Scientist: The target is a bacterial DUF211 domain-containing protein: MESVKRVVLDVLKPHQPNALEFSKAIAEVGNDYRVKLTVVEVDENTETLQIEIIGSSIDFEAVQATITSLGGSLHSIDEVEVLSEEDTE

The starting minibinder is: SPVRSMSEMLELTQRYHAAKRELRARPSKRESLAWARRNIERAAAAGDEDAVDLYSDLLRRARRMPQ

Here is the predicted structure of the unmutated complex.
């Protein structure tokens, strides 16, 4: 069984919520998620972000739904790391 | 926007990066803006909502380009 361990996302976010709140909301999607949010560019109404998420099994669709619920737009998946695992539970 | 599978989003990623390469190949900010607007119009006429979204983002990026 394969699981996604790391993704890097290109996301456009409104100015609100702030970067900390945005990151925390994404991290709450999974029990063990680590989220790094880098602000790449800021314009009048939005911020372009690079978001790295690391976890034991990343639920991409839940992450995407959370980003959308906060007013963000996911534009691309820039990195994906997958681990092939034996049946673990 | 609708929730997409990772596979669907990776396909959109390919389109997005290809479009970004075309934007960077434009000779000026004026041409970049015109290019992005034309592609938004074409995408809208074709009913391609994903393309409308990606070219709208590229128009936003083109507006920030130096003259």
């Amino acid at each position: 069984m394969e699981s996604v361990k790391r993704v890097v996302l290109d996301v456009l976010k409104p100015h609100q919520p702030n970067a900390l709140e945005f990151s925390k909301a994404i991290a709450e999607v999974g029990n063990d998620y680590r989220v790094k949010l880098t602000v790449v560019e800021v314009d009048e109404n939005t911020e372009t972000l690079q978001i790295e998420i690391i976890g034991s099994s990343i639920d991409f669709e839940a992450v995407q739904a959370t980003i959308t619920s906060l007013g963000g737009s996911l534009h691309s998946i820039d990195e994906v790391e997958v681990l092939s695992e034996e049946d673990t539970e | 926007s609708p929730v997409r599978s990772m596979s669907e989003m990776l396909e959109l990623t390919q389109r997005y990066h290809a479009a970004k390469r075309e934007l960077r190949a434009r000779p000026s900010k004026r041409e970049s803006l015109a290019w992005a607007r034309r592609n938004i119009e074409r995408a809208a006429a074709a009913g391609d909502e994903d393309a409308v979204d990606l070219y709208s983002d590229l128009l936003r990026r083109a507006r920030r380009m130096p003259q």

Colleague: All structures and binding effects here are computational predictions, not experimental measurements.

Scientist: What's the likely effect of Met6Leu/Val52Tyr in the binder? Met6, in helix 1, rests against target Val4 and Phe60, while Val52 makes no steady contact.

Colleague: Likely a loss in binding, so the start remains the working design. Leu6 touches only Phe60, and Tyr52 stays off the target. Leucine may fit less well, or tyrosine may disturb the binder's helix 3; this mutant cannot separate the two.

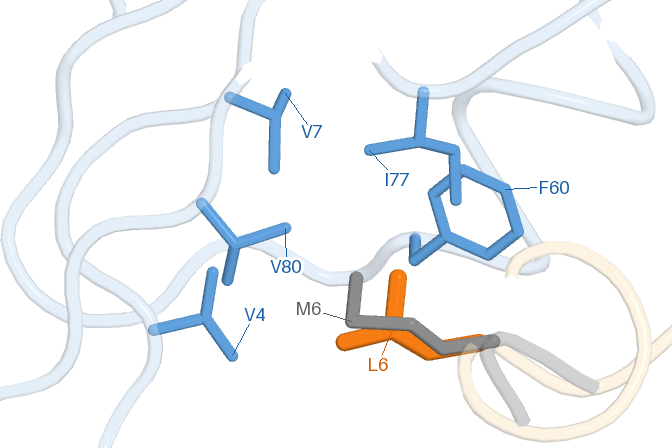
Met6Leu, with the old side chain gray, the new one orange, and target residues including Val4 and Phe60 blue. In every panel, a dashed line is a polar contact in that particular model; the text goes by what most predictions agree on, which may be fewer bonds.

Scientist: Binder Thr13 touches target Ser76 and hydrogen-bonds to the Ile77 backbone, and Asp57 touches target His75. With Thr13Ser/Asp57Glu, would binding suffer?

Colleague: No, predicted binding improves, and this becomes the working design. Both positions keep their contacts, while binder Met9 gains target Ser76 and binder His17 gains target Asp78. Helix 1 may settle closer, though neither substitution can take sole credit here.

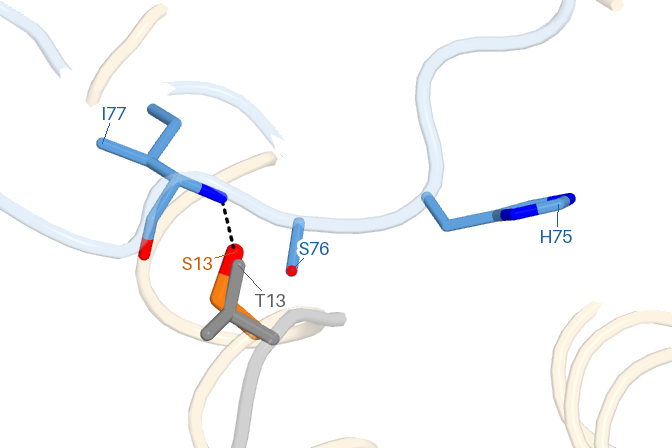
Thr13Ser beside target His75, Ser76 and Ile77.

Scientist: Summarise the binding consequence of Glu57His, replacing the glutamate against target His75.

Colleague: Reduced binding is predicted. His57 hydrogen-bonds to His75 and also reaches target Leu12. However, binder Arg61 loses its salt bridge to target Asp10, and packing against target Asp78 and Glu41 is lost. Those costs seem to outweigh the local gain.

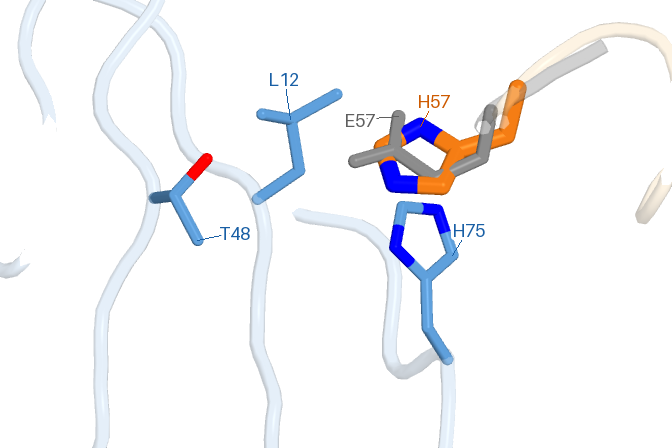
Glu57His among target Leu12, Thr48 and His75.

Scientist: Is Arg4Lys/Tyr16Gln/Glu57Met/Arg60Tyr a gain or a loss? Arg4 has a backbone hydrogen bond to target Gln64, Tyr16 touches target His75 and Ser76, and Glu57 meets His75. Arg60 salt-bridges target Asp43 and hydrogen-bonds to Thr48.

Colleague: A large predicted loss. Lys4 and Met57 keep their predecessors' contacts, while Gln16 bonds to the His75 backbone but leaves Ser76. Tyr60 offers Asp43 only a hydrogen bond, and binder Arg64 loses target Glu41. Weaker charge pairing is a plausible cause, though four substitutions share the blame.

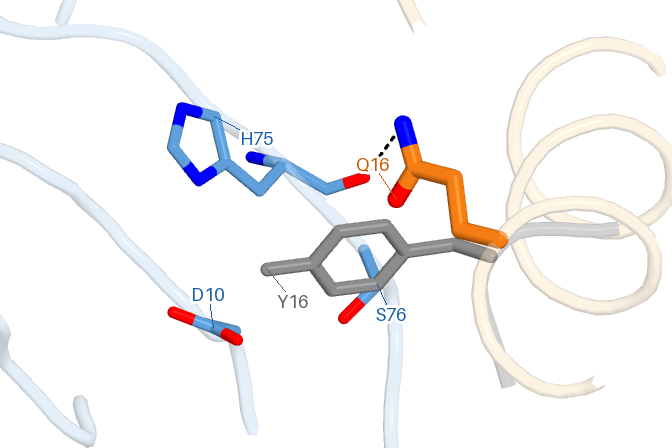
Tyr16Gln near target Asp10, His75 and Ser76.

Scientist: Is Val3Tyr/Glu57Thr tolerated without loss of affinity? Val3, in the binder's opening loop, touches target Glu61, and Glu57 touches target His75.

Colleague: No, predicted affinity falls. Tyr3 trades Glu61 for target Gln64, Ala65 and Thr68, and Thr57 still meets His75. Leaving Glu61 may matter, or short, branched threonine may suit helix 3 less well than glutamate.

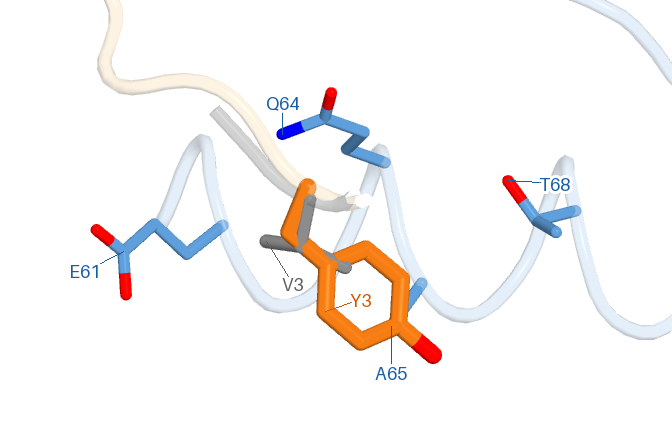
Val3Tyr beside target Glu61, Gln64, Ala65 and Thr68.

Scientist: Does Met6Tyr/Arg60Asn retain less affinity than the working design? Met6 lies against target Val4 and Phe60, and Arg60 holds target Asp43 and Thr48.

Colleague: Yes, far less, as modelled. Tyr6 keeps both partners, adds target Ile77 and bonds to the Ile58 backbone. Asn60 has no lasting contact, and binder Arg61 loses target Asp10. Asparagine probably lacks the reach and charge needed here, although the tyrosine may also cost something.

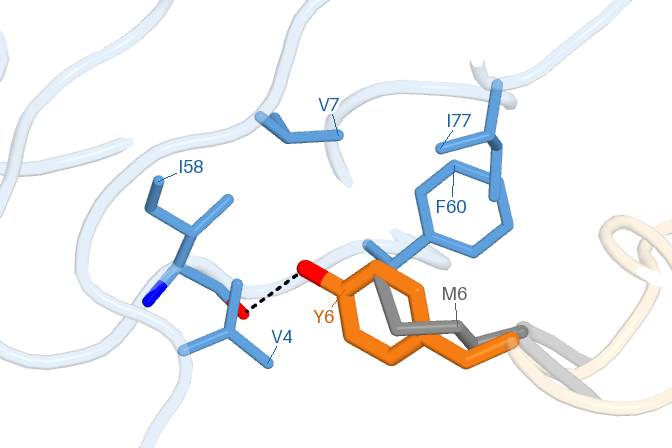
Met6Tyr among target Val4, Ile58, Phe60 and Ile77.

Scientist: What's the likely effect of Tyr16Met/Arg60Glu? Tyr16 covers target His75 and Ser76, while Arg60 engages target Asp43 and Thr48.

Colleague: Likely a large loss in binding. Met16 keeps only His75, Glu60 disengages, and the salt bridge to target Asp10 goes too. A negative charge facing Asp43 is probably repelled, but its effect is not separated from that of losing the aromatic ring.

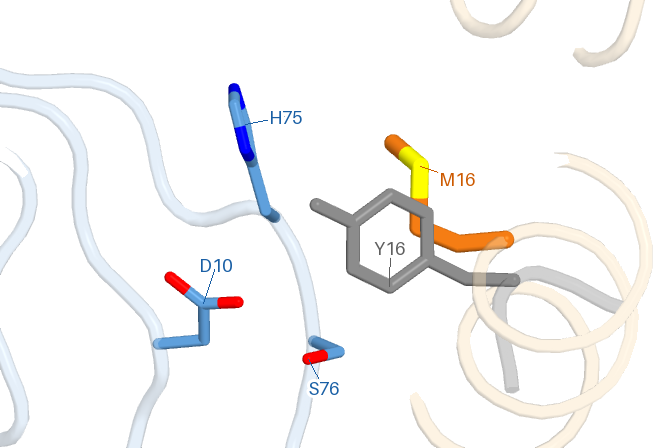
Tyr16Met near target Asp10, His75 and Ser76.

Scientist: Binder Arg64 forms salt bridges with target Glu41 and Asp43, and Glu57 leans on target His75. With Glu57Val/Arg64Tyr, would binding suffer?

Colleague: Yes, it is predicted to suffer badly. Val57 still touches His75. Tyr64 lies against Asp43 and hydrogen-bonds to target Asn45, but both salt bridges are gone. A neutral ring seems a poor match for this acidic patch, and valine may also weaken the helix.

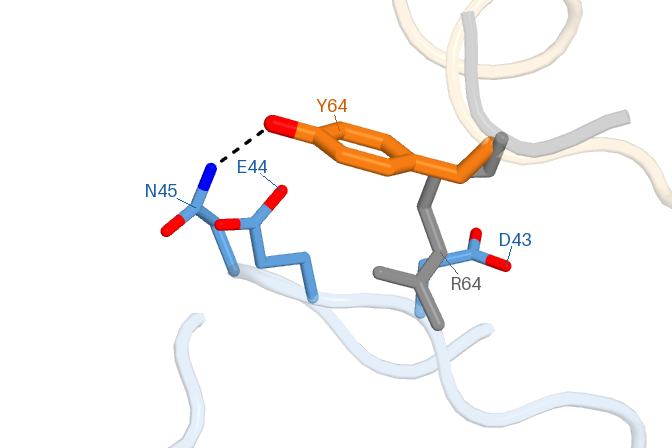
Arg64Tyr near target Asp43, Glu44 and Asn45, with the old binder laid onto the new pose.

Scientist: Summarise the consequence of Arg4His/Tyr16Phe. Arg4 has the backbone bond to target Gln64, and Tyr16 contacts target His75 and Ser76.

Colleague: Essentially unaltered binding is predicted, so the working design stays. His4 keeps the backbone bond, Phe16 touches only His75, and binder His17 stops packing against target Asp78. Both substitutions could be neutral, or their effects could cancel.

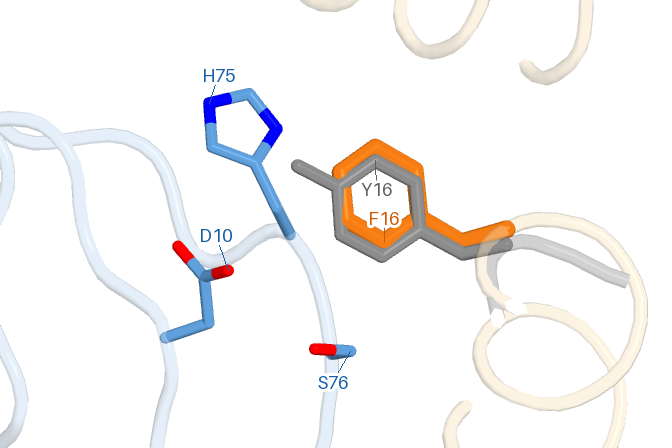
Tyr16Phe beside target Asp10, His75 and Ser76.

Scientist: In your view, is Glu57Pro, at the contact with target His75, a gain or a loss?

Colleague: Seemingly a loss, going by the prediction. Pro57 still meets His75, but binder Arg61 loses target Asp10 and binder His17 loses its packing against target Asp78. Proline lacks the backbone hydrogen a helix needs, so it may distort helix 3.

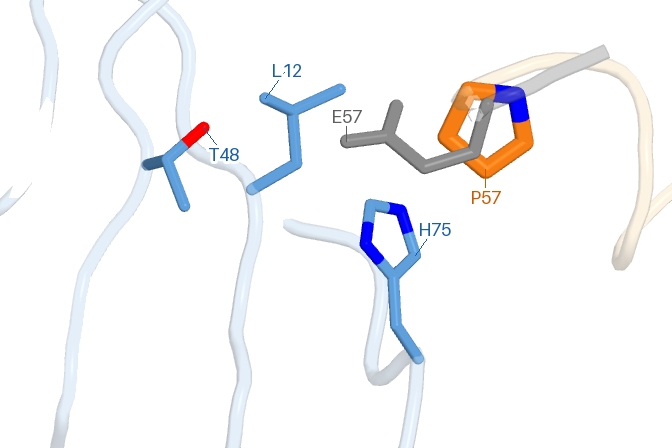
Glu57Pro among target Leu12, Thr48 and His75.

Scientist: Is Leu10Pro/His17Met tolerated? In helix 1, Leu10 sits against target Ile77, and His17 touches and hydrogen-bonds to target Asp78.

Colleague: No, expected affinity drops sharply. The binder cannot be placed reliably on the target, so there are no new contacts to interpret. Proline probably disrupts helix 1, and methionine cannot replace histidine's hydrogen bond.

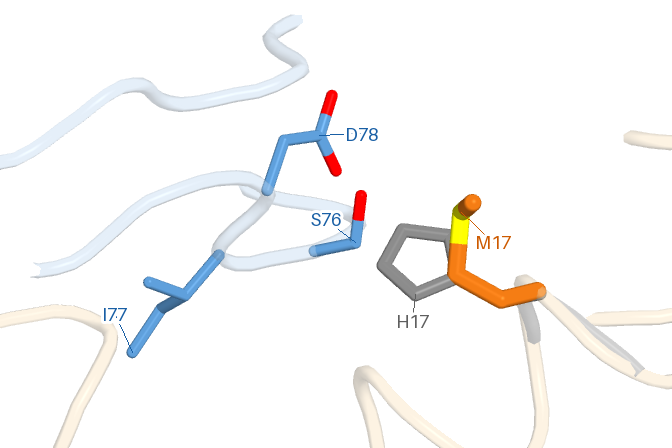
His17Met near target Ser76, Ile77 and Asp78, with the mutant laid onto the earlier design's pose.

Scientist: Does Ser5Lys/Met6Tyr retain less affinity than the working design? Ser5, in the loop, grazes target Phe60 and Glu61, while Met6 contacts target Val4 and Phe60.

Colleague: Yes, it is computed to retain less. Lys5 remains peripheral, and Tyr6 adds target Val7 and Ile77, so the contacts don't explain the loss. Both mutants carrying Tyr6 fare worse, hinting that the ring is too bulky, but neither tests it alone.

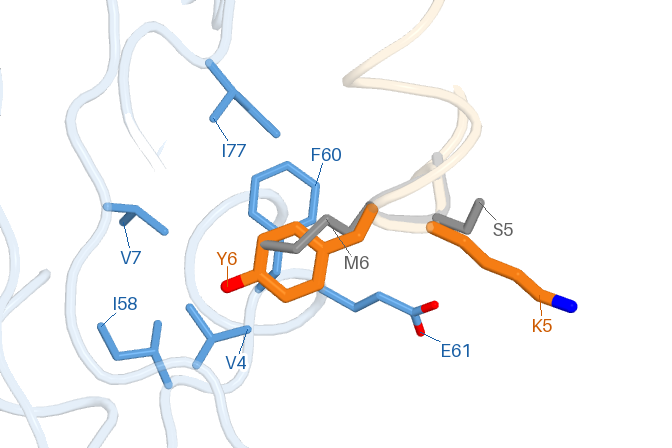
Ser5Lys/Met6Tyr near target Val4, Val7, Phe60, Glu61 and Ile77.

Scientist: What's the likely effect of Tyr16Phe alone, changing the ring against target His75 and Ser76?

Colleague: Likely a gain in binding, and it joins the working design. Phe16 keeps only His75, so no added contact accounts for this; perhaps the site prefers a ring without a polar hydroxyl. The comparison also suggests that Arg4His offsets this benefit in the double mutant.

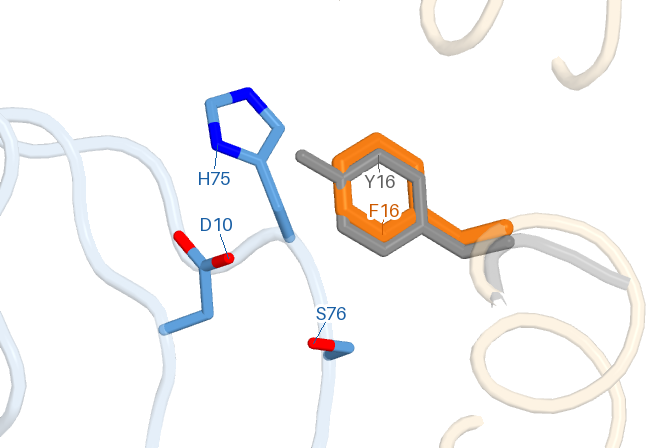
Tyr16Phe with target Asp10, His75 and Ser76.

Scientist: With Val3Ile/Met6Ile/Ser32Ala/Ala45Gly, would binding suffer? Val3 touches target Glu61, and Met6 touches target Val4 and Phe60. Ser32 and Ala45, in helix 2, have no stable target contact.

Colleague: No, modelled binding improves, and all four are carried forward. Ile3 keeps Glu61 and adds target Gln64 and Ala65, Ile6 touches only Phe60, and binder Phe16 regains target Ser76. Ala32 and Gly45 stay off the interface. Broader packing by Ile3 may help, but no substitution is isolated.

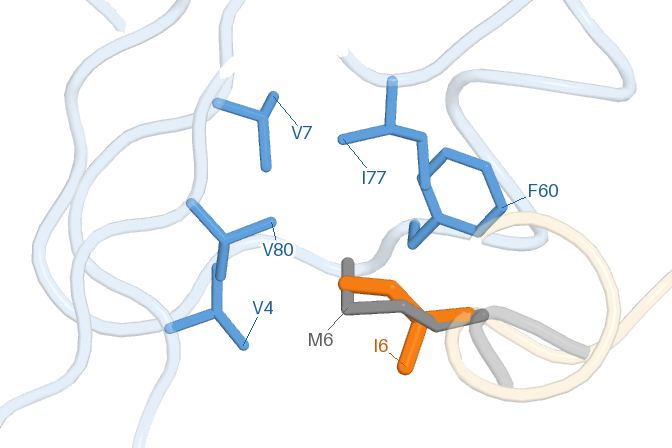
Met6Ile among target Val4, Val7, Phe60 and Ile77.

Scientist: Summarise the consequence of Glu57Lys, reversing the charge beside target His75.

Colleague: Greatly reduced binding is predicted. Lys57 keeps His75 and bonds to the target's Leu74 backbone, but binder Arg60 loses its salt bridge to target Asp43, and binder Met9 and Phe16 each lose a contact. Another positive charge may displace the neighbouring arginines on helix 3.

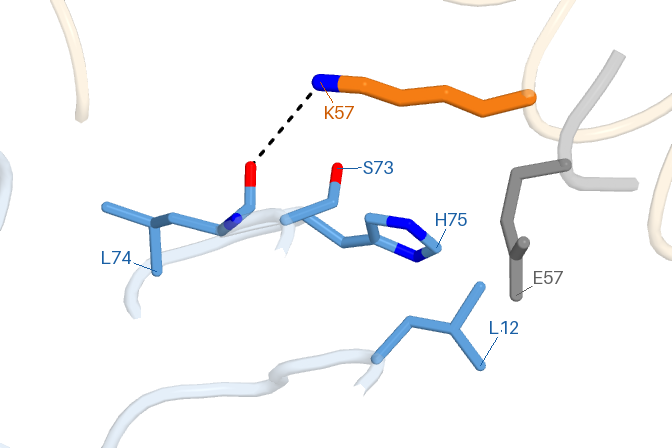
Glu57Lys beside target Leu12, Ser73, Leu74 and His75.

Scientist: Is the reversion Ser13Thr a gain or a loss? Ser13 touches target Ser76 and hydrogen-bonds to the Ile77 backbone.

Colleague: A predicted loss, so serine stays. Thr13 keeps both interactions and binder Ile6 gains Ile77, but binder Met9 and His17 lose Ser76. The extra methyl group may hold helix 1 away from the target strand, which suggests serine contributes to the gain from Thr13Ser/Asp57Glu.

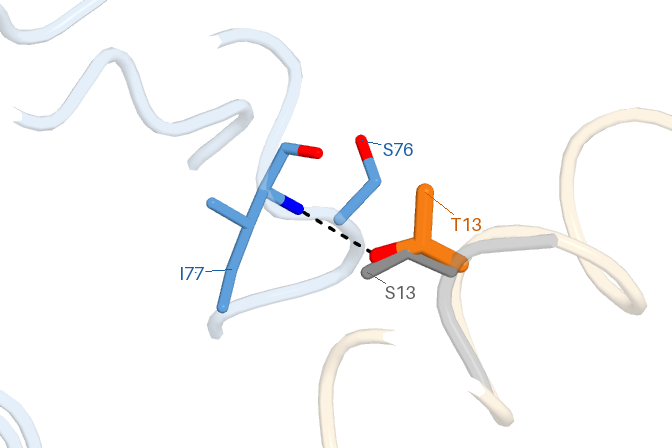
Ser13Thr beside target Ser76 and Ile77.

Scientist: Which design is best overall?

Colleague: The one carrying Val3Ile/Met6Ile/Thr13Ser/Tyr16Phe/Ser32Ala/Ala45Gly/Asp57Glu. It has a confidently modelled interface and is predicted to bind far better than the start: SPIRSISEMLELSQRFHAAKRELRARPSKREALAWARRNIERAAGAGDEDAVDLYSELLRRARRMPQ

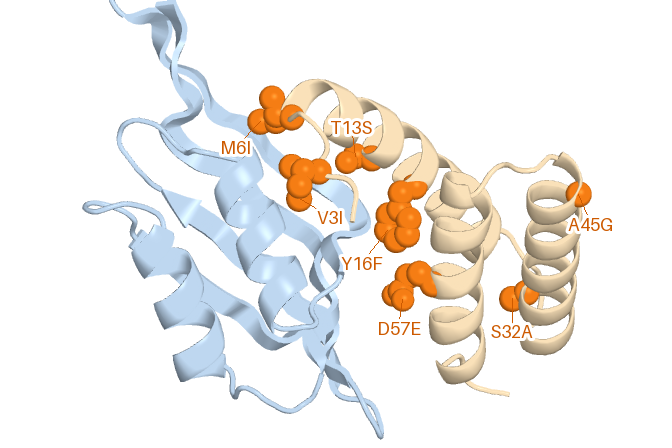
The final complex, with the target pale blue, the binder pale orange, and side chains that differ from the start as orange spheres.

Scientist: What does this target want from a binder?

Colleague: The predictions favor helix 1 lying close along the target strand from Leu74 to Asp78. That means hydrophobic Met9 and Leu10, a small Ser13 bonding to the backbone, phenylalanine rather than tyrosine at 16, and His17 bonding to target Asp78. Nearby, they favor aliphatic side chains at binder positions 3 and 6 against the target helix bearing Phe60, and arginine over histidine at 4.

On helix 3, they favor long, positive side chains: Arg60, Arg61 and Arg64, facing target Asp43, Asp10 and Glu41. Glutamate at 57 beats histidine, proline and lysine. They argue against proline in either contacting helix, replacing those arginines and, less certainly, tyrosine at 3 or 6. A new hydrogen bond is not expected to pay for a lost salt bridge here.